Student: The target is a DUF3617 domain-containing protein.

Target sequence: MMMRRCAAAAALCLSLAACGSKPTVDETNASVEDVSQAVREASGEEGLLRPGKWQSSVTIEKMSVPGMPPEAAERMQSAMQQPRTAEACLTEEQAKEPGANFFAGNDNCRYDHFRMKGGKIDAQMRCASGAATQVMKMAGTYSSTSYDMRMESDTTGGEAGQAMTMTMRVESRRTGDCDEKAS

Starting binder: MAFIFAYAFLFWQLPRLLIAFFKGGNKGAFKKFKKKRKKFKNDEAYDLLEDFAEEIEEVLKEYSDE

A model of the two together, with the target as the first chain:
């Protein structure tokens, strides 16, 4: 009588509890349009960020420009590292928009990868623009009411083959409903 | 997700402004950045990144003038 095997198999079928959980995106070597469509599908009808008033803090944490004199580089770094804040209303319509298509149409851009799962985003995109090549990385976390993203841009080529690196961090959270001023 | 990608797209523009400045001394590049507002529905993010662009321009002007 093999009753124990049937019971164990049924218990392992509880892996069904993982079905339909968090939205995921896992694209490699993908067009901007493909990633935009994948994000739209993962967002569903309501979107991943809750509509409302959001407050953001933005910092350029690092800026390296080849050939800049040390004094100017220090001034640039010090000025850029000062956090700046902004407040914005995320409407229900905006919450449904994928946004990843902002990069479409202007540059020859392609994602090396775009991964979104478990409330985490990890992406790398490269674009050719004129004589320069720019690689952008984005990594961070999000929930329906907050996100914390770090973006790194490495730019190479162009005239004289200069290389530039910039890093930006955005910390944002929903603080309440939008103000009525918009009408 | 539009808010997250709006910041990414605007941040994307800053290195390109620097390249345009160094490539040909394009003194209008930062003004053009300020005028690209019509693609975005997050004016606050644009204003914030514009503030960074203005400070970058200030430092570069001091460097290039000297």
């Amino acid at each position: 009588m093999m009753m124990r095997r049937c019971a164990a198999a049924a218990a392992l079928c509880l892996s069904l509890a993982a079905c339909g959980s968090k939205p995921t995106v896992d694209e490699t070597n993908a067009s901007v349009e493909d990633v935009s469509q994948a994000v739209r599908e993962a967002s569903g009808e309501e979107g991943l960020l809750r509509p409302g008033k959001w407050q953001s803090s933005v910092t350029i944490e690092k800026m390296s420009v080849p050939g800049m004199p040390p004094e100017a580089a220090e001034r640039m770094q010090s000025a850029m590292q000062q956090p700046r804040t902004a407040e914005a209303c995320l409407t229900e319509e905006q919450a449904k928009e994928p946004g990843a298509n902002f990069f479409a149409g202007n540059d020859n851009c392609r994602y090396d990868h775009f991964r979104m799962k478990g409330g985490k985003i990890d992406a790398q995109m490269r674009c050719a623009s004129g004589a320069a090549t720019q690689v952008m990385k984005m990594a961070g976390t999000y929930s329906s009411t907050s996100y914390d993203m770090r973006m790194e841009s490495d730019t190479t080529g162009g005239e004289a083959g200069q290389a530039m690196t910039m890093t930006m961090r955005v910390e944002s959270r929903r603080t309440g409903d939008c103000d009525e001023k918009a009408s | 997700m539009a808010f997250i990608f709006a910041y990414a797209f605007l941040f994307w523009q800053l290195p390109r402004l620097l390249i345009a400045f160094f490539k040909g001394g394009n003194k209008g590049a930062f003004k053009k950045f300020k005028k690209k507002r019509k693609k975005f529905k997050n004016d606050e993010a644009y204003d914030l990144l514009e503030d960074f662009a203005e400070e970058i321009e200030e430092v570069l002007k001091e460097y290039s003038d000297e």

Tutor: Every structure and binding effect here is a computed prediction, presumably a reasonable guess, but never a measurement.

Student: Binder K39 has no stable partner, L48 lies against target V58 and R84 to A86, and I56 against target M63, M76 and M80. Does K39M+L48V+I56K make this binder stickier?

Tutor: No, it is predicted to be far less sticky, with no reliable placement from which to read contacts. Putting lysine's charge among methionines may be costly, but no mutation is isolated. The starting binder remains our template, the best design so far.

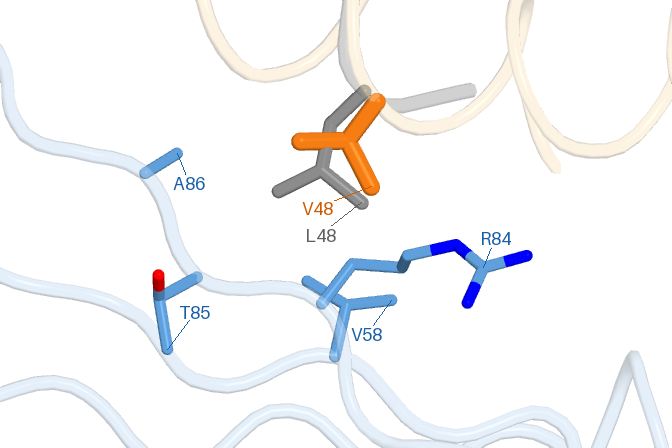
Binder L48V, with the old side chain gray, the new one orange, and target V58, R84, T85 and A86 blue. Only one of the repeated predictions is pictured each time, with dashes for its possible hydrogen bonds; some don't hold up in repeat predictions, and the text doesn't count them.

Student: Binder Y7 hydrogen-bonds to target S56, A8 touches target F103 and M151, and L48 meets target V58. Would Y7F+A8I+L48Q hurt how it sticks?

Tutor: Yes, it's predicted to hurt. The binder shifts: F7 meets target V58 and R84, I8 meets F102 and M151, and Q48 bonds to the T85 backbone. Losing the tyrosine hydroxyl or the nonpolar leucine could contribute.

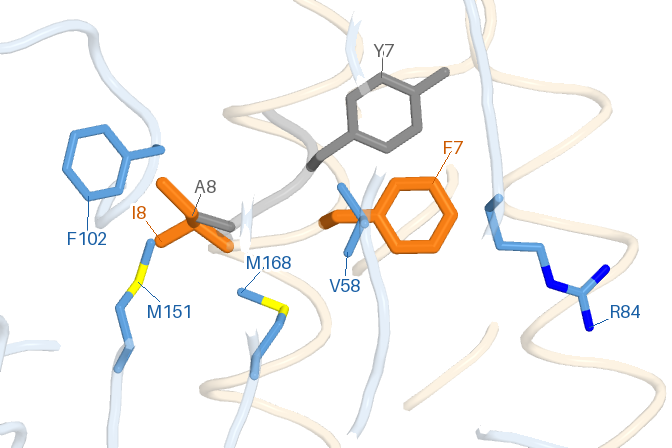
Y7F+A8I near target V58, R84, F102 and M151, with the old binder overlaid on the new pose.

Student: In the first helix, F5 touches target F102 and F114, W12 reaches F103 and C127, and P15 meets M166. Would F5L+W12S+P15T bind weaker than the template, or stronger?

Tutor: Probably neither; the predictions are roughly equal, so the template stays. L5 retains target F114, S12 keeps a backbone hydrogen bond to Q134, and T15 bonds to Q134 too. The two large rings seem dispensable in this combination.

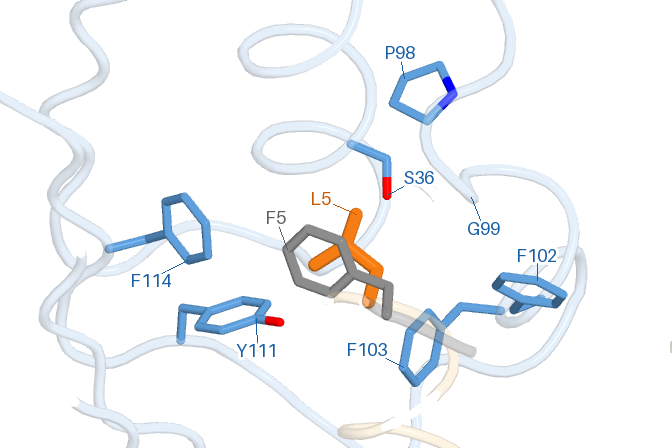
F5L beside target G99, F102 and F114.

Student: Binder F3 sits among target W54, A88, C89, L90 and Y147. Does F3E make the binder stickier?

Tutor: Yes, stickier by prediction, and it becomes the template. E3 retains only target L90, while binder A2 gains a backbone hydrogen bond to target P98. Removing the ring may let the helix tip settle differently.

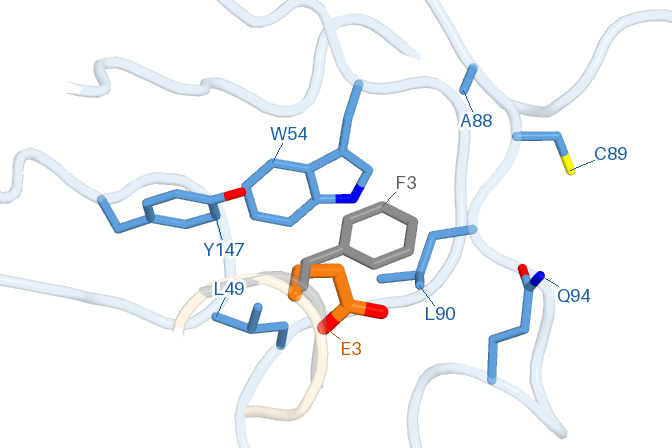
F3E among target W54, A88, L90 and Y147.

Student: Binder E3 touches target L90, F9 touches F102 and F103, and F11 covers the strands around M151 and M166. Would E3Q+F9Y+F11L hurt binding?

Tutor: Yes, it's expected to hurt. Q3 keeps target L90, but Y9 loses F102, L11 loses T167, and the backbone bond to P98 disappears. The phenylalanines may fit these greasy surfaces better, though the lost charge could also matter.

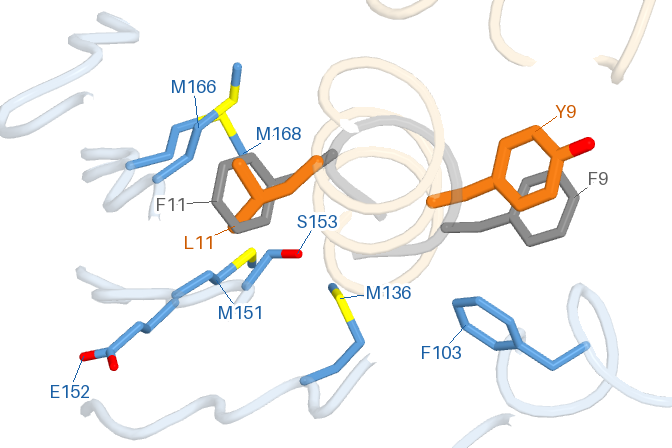
F9Y+F11L against target F103, M136, M151 and M166.

Student: Besides bonding to target S56, binder Y7 rests on V58 and V170. Would Y7N bind weaker than the template, or stronger?

Tutor: Much weaker, the prediction says. N7 hydrogen-bonds to target Y147 and keeps V170, but loses S56 and V58. Asparagine is probably too small and polar to replace a ring here.

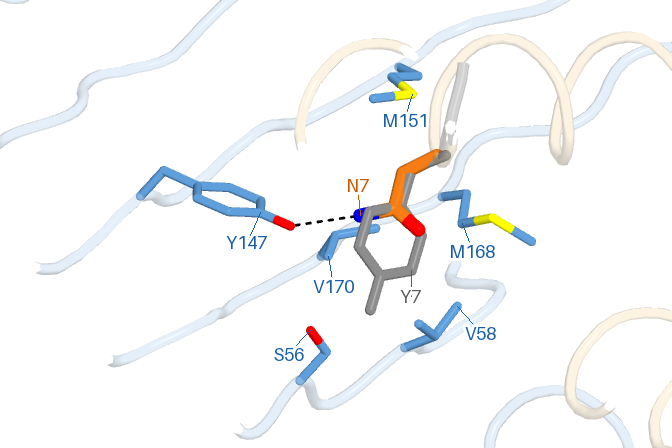
Y7N near target S56, V58, Y147 and V170.

Student: Binder W12 contacts target F103, C127 and their neighbours, R16 bonds to S129, and L48 rests on V58 and R84 to A86. Does W12S+R16K+L48I make it stickier?

Tutor: Yes, it's modelled as stickier, and all three join E3 in the template. S12 keeps the backbone bond to target Q134, K16 forms a salt bridge with D107, and I48 holds V58, R84 and A86. The charge pair may help, but the credit can't be divided.

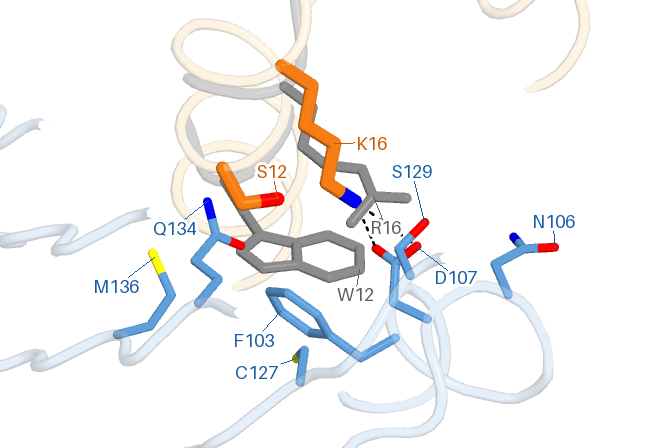
W12S+R16K near target F103, D107, S129 and Q134.

Student: Binder M1 touches target V39 and L48, Y7 touches V58, M151, M168 and V170, and P15 touches T155 and M166. Would M1L+Y7H+P15S hurt?

Tutor: Yes, predicted binding drops. L1 loses target V39 while gaining other neighbours, H7 keeps only M151 and V170, and S15 bonds to S153. Reduced nonpolar contact with the strands is one plausible cause.

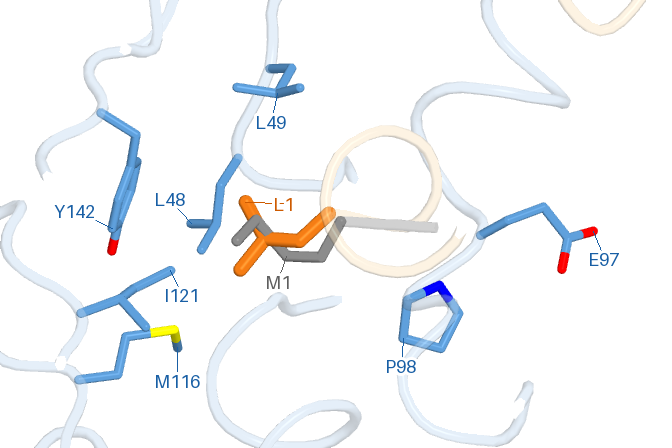
M1L beside target L48, L49, M116 and Y142.

Student: Binder F5 meets target G99, A100 and F114, F9 meets F102 and F103, and I56 meets M76 and M80. Would F5S+F9L+I56V bind weaker or stronger?

Tutor: Far weaker, by prediction. S5 only grazes target G99 and F102, L9 loses F103, and V56 keeps both methionines. Stripping two rings from one hydrophobic region may be too much.

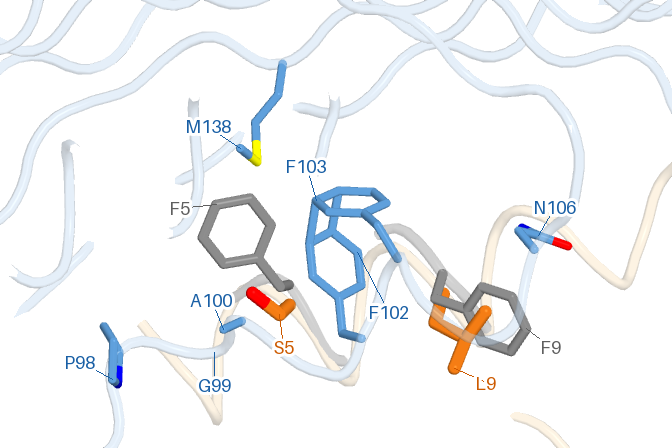
F5S+F9L near target G99, A100, F102 and F103.

Student: Binder L18 leans on target M63 and M164. Does L18Q make it stickier?

Tutor: No, about equally sticky in the prediction, so L18 stays. Q18 keeps target M164, which suggests the M63 contact matters little.

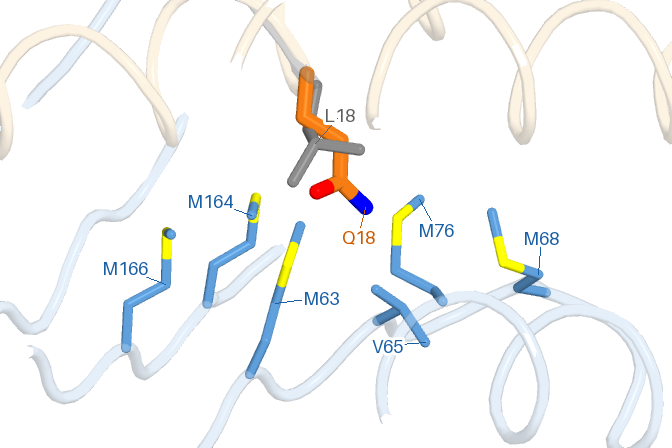
L18Q beside target M63 and M164.

Student: Binder I19 touches target G157, F22 touches V65 and M68, and F52, in the third helix, nestles among V58, T59, I60, M80 and R84. Would I19M+F22R+F52Q hurt?

Tutor: Yes, it's predicted to hurt badly. M19 reaches target T155 and Q162, and R22 bonds to the target's backbone, but Q52 retains only I60 and R84. The new bonds probably can't repay the lost aromatic packing, though F52Q isn't isolated.

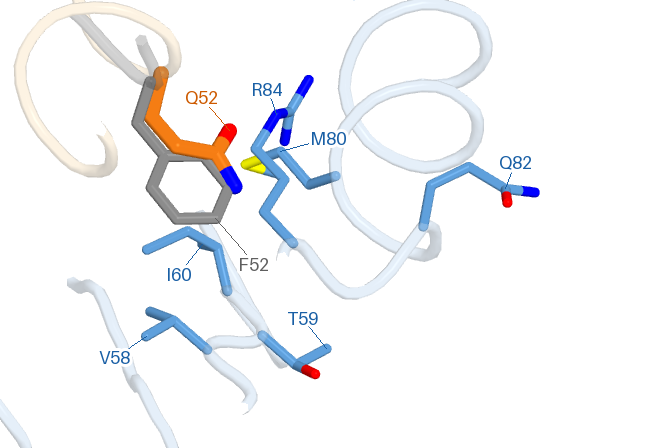
F52Q among target V58, I60, M80 and R84.

Student: With binder F5 on target G99, A100 and F114, would F5L alone bind weaker or stronger?

Tutor: Probably neither; computed binding is roughly equal, and the template is unchanged. L5 touches target G99 and M138, so a smaller hydrophobic side chain apparently suffices.

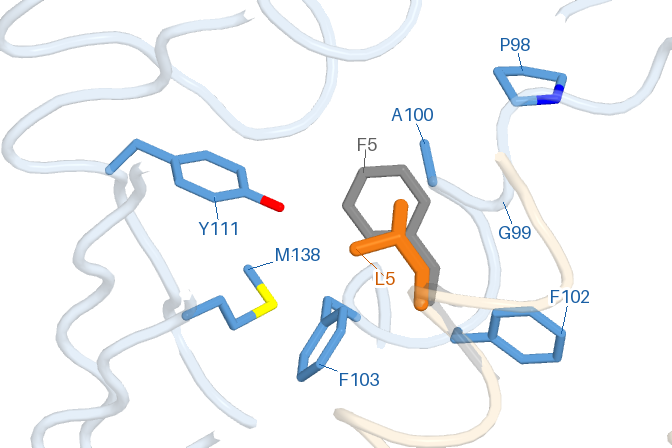
F5L near target G99, A100 and M138.

Student: Binder Y7 lies on target V58, M151, M168 and V170. Does Y7H alone make it stickier?

Tutor: No, it's expected to be about as sticky, and Y7 stays. H7 keeps only target V170, so the contacts don't explain this tolerance. It does suggest that Y7H alone doesn't account for the M1L+Y7H+P15S result.

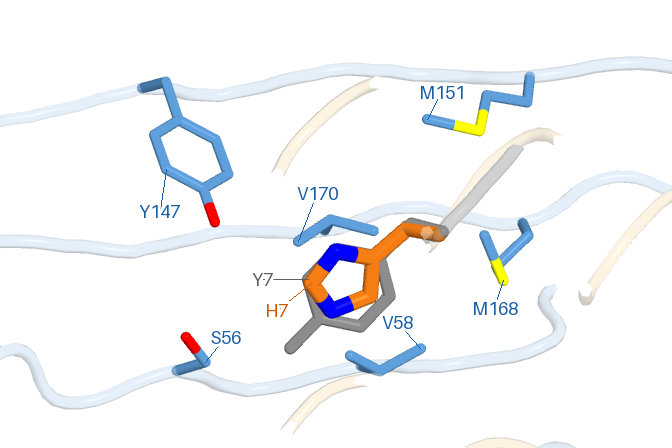
Y7H beside target V58, M151, M168 and V170.

Student: Binder E55 touches target A79 and M80 and forms a salt bridge with R84. Would E55G hurt?

Tutor: No, no real effect is predicted, and the template keeps E55. G55 merely brushes target M80. The bridge may be worth little, as is common where water competes for the charges.

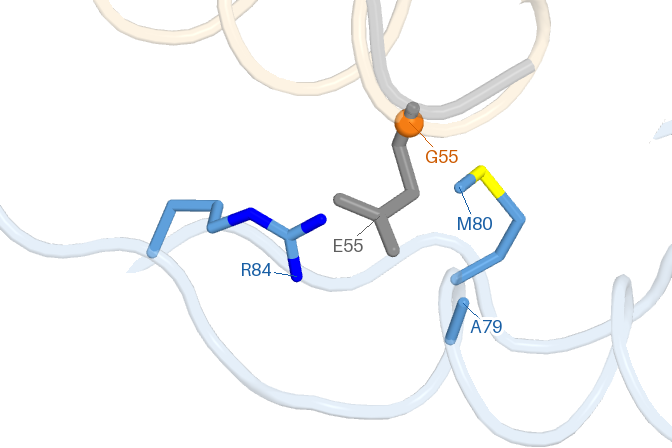
E55G near target A79, M80 and R84.

Student: Binder A2 skims the target loop around E97, while K16 and E62 pair with target D107 and R75. Would A2S+K16N+E62L bind weaker or stronger?

Tutor: Probably neither; the design is modelled as roughly equal and isn't kept. S2 rests on target E97, and both salt bridges vanish. Neither seems essential, unless the serine compensates.

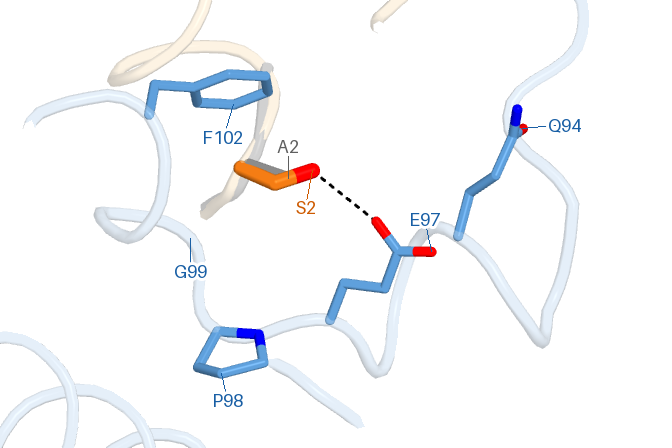
A2S beside target E97, P98, G99 and F102.

Student: Binder D51 also pairs with target R84. Does D51A make it stickier?

Tutor: No, predicted stickiness is about the same, so D51 stays. A51 still touches target R84, and binder K41 gains a salt bridge with target E97, which might offset any loss.

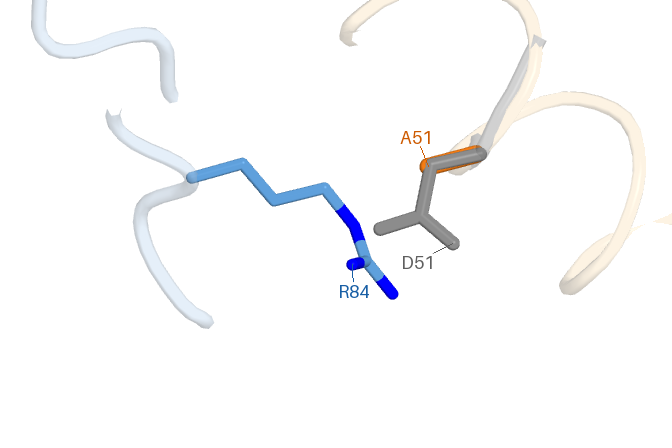
D51A next to target R84.

Student: Binder F5 contacts target G99, A100 and F114, A8 contacts F103 and M151, and F22 contacts V65 and M68. Would F5L+A8L+F22M hurt?

Tutor: No, it's actually predicted to help, and this design becomes the template. L5 meets target G99 and F102, L8 adds M136 to alanine's partners, and M22 meets V65 and G67. Since F5L alone changes little, fuller packing at position 8 is a plausible reason, though F22M or the combination may be responsible.

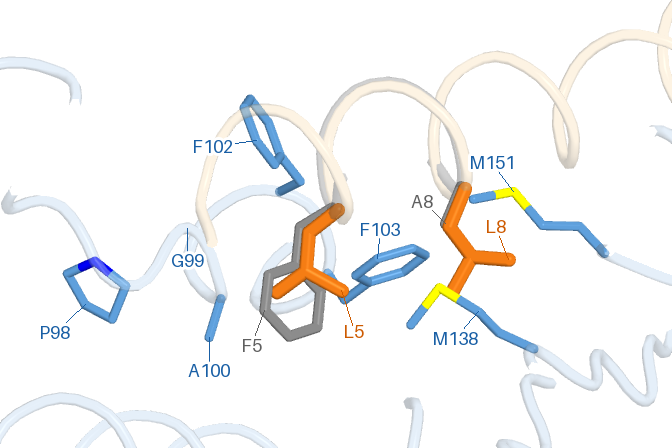
F5L+A8L among target G99, F102, F103 and M151.

Student: In this template, Y7 bonds to target S56 and touches V58, Y147, M151, M168 and V170. Would Y7H bind weaker here, or stronger?

Tutor: Weaker, most likely, going by the prediction. H7 keeps target Y147, M151 and V170 but loses the rest. Tyrosine lacks the S56 bond in the template that tolerates histidine, so there may now be more to lose.

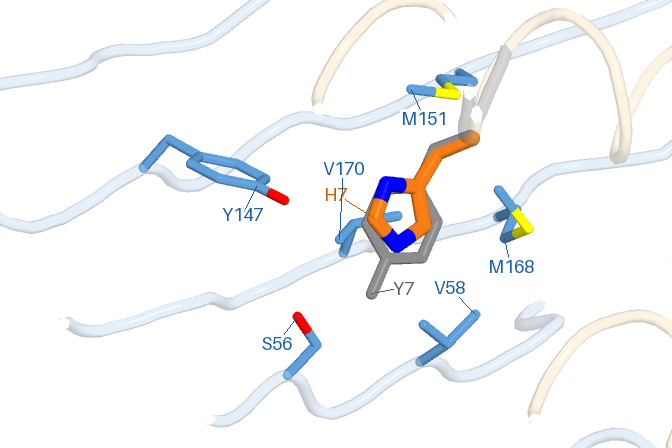
Y7H near target S56, V58, Y147 and M168.

Student: Which design is best overall?

Tutor: The one carrying F3E+F5L+A8L+W12S+R16K+F22M+L48I. It is predicted to bind far better than the start, with a confidently modelled interface.

Its sequence: MAEILAYLFLFSQLPKLLIAFMKGGNKGAFKKFKKKRKKFKNDEAYDILEDFAEEIEEVLKEYSDE

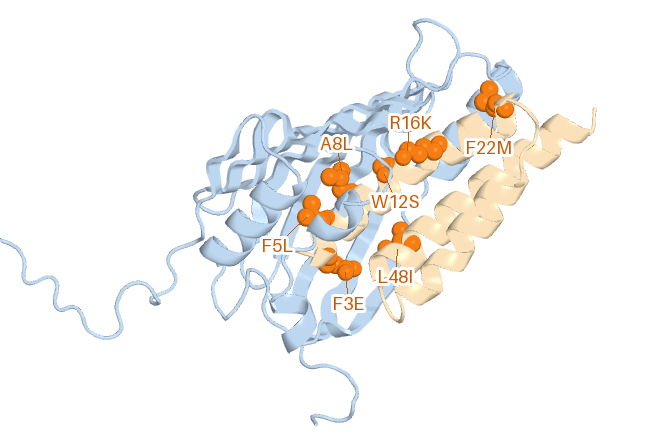
The whole final complex, with the target pale blue, the binder pale orange, and side chains that differ from the start as orange spheres.

Student: So what does this target want from a binder?

Tutor: The predictions favor hydrophobic faces on the first and third helices, laid against the target's methionine-rich surface. The clearest case is tyrosine at binder position 7, whose ring covers the strands while its hydroxyl can reach target S56. Glutamate is preferred to phenylalanine at 3, and either leucine or phenylalanine serves at 5.

Evidence from combined mutations is less certain. It favors leucine at 8 and phenylalanine at 9 by target F103, phenylalanine at 11 over M151 and M166, isoleucine at 48 and phenylalanine at 52 by V58, and isoleucine at 56 against M76 and M80. Binder position 12 can be small and 18 polar, while the salt bridges from 16, 51, 55 and 62 each look optional.

The predictions argue against asparagine at 7, and against histidine there in the best design. Serine at 5, glutamine at 52 and lysine at 56 each appear in a design that fares far worse, so those positions are best kept nonpolar.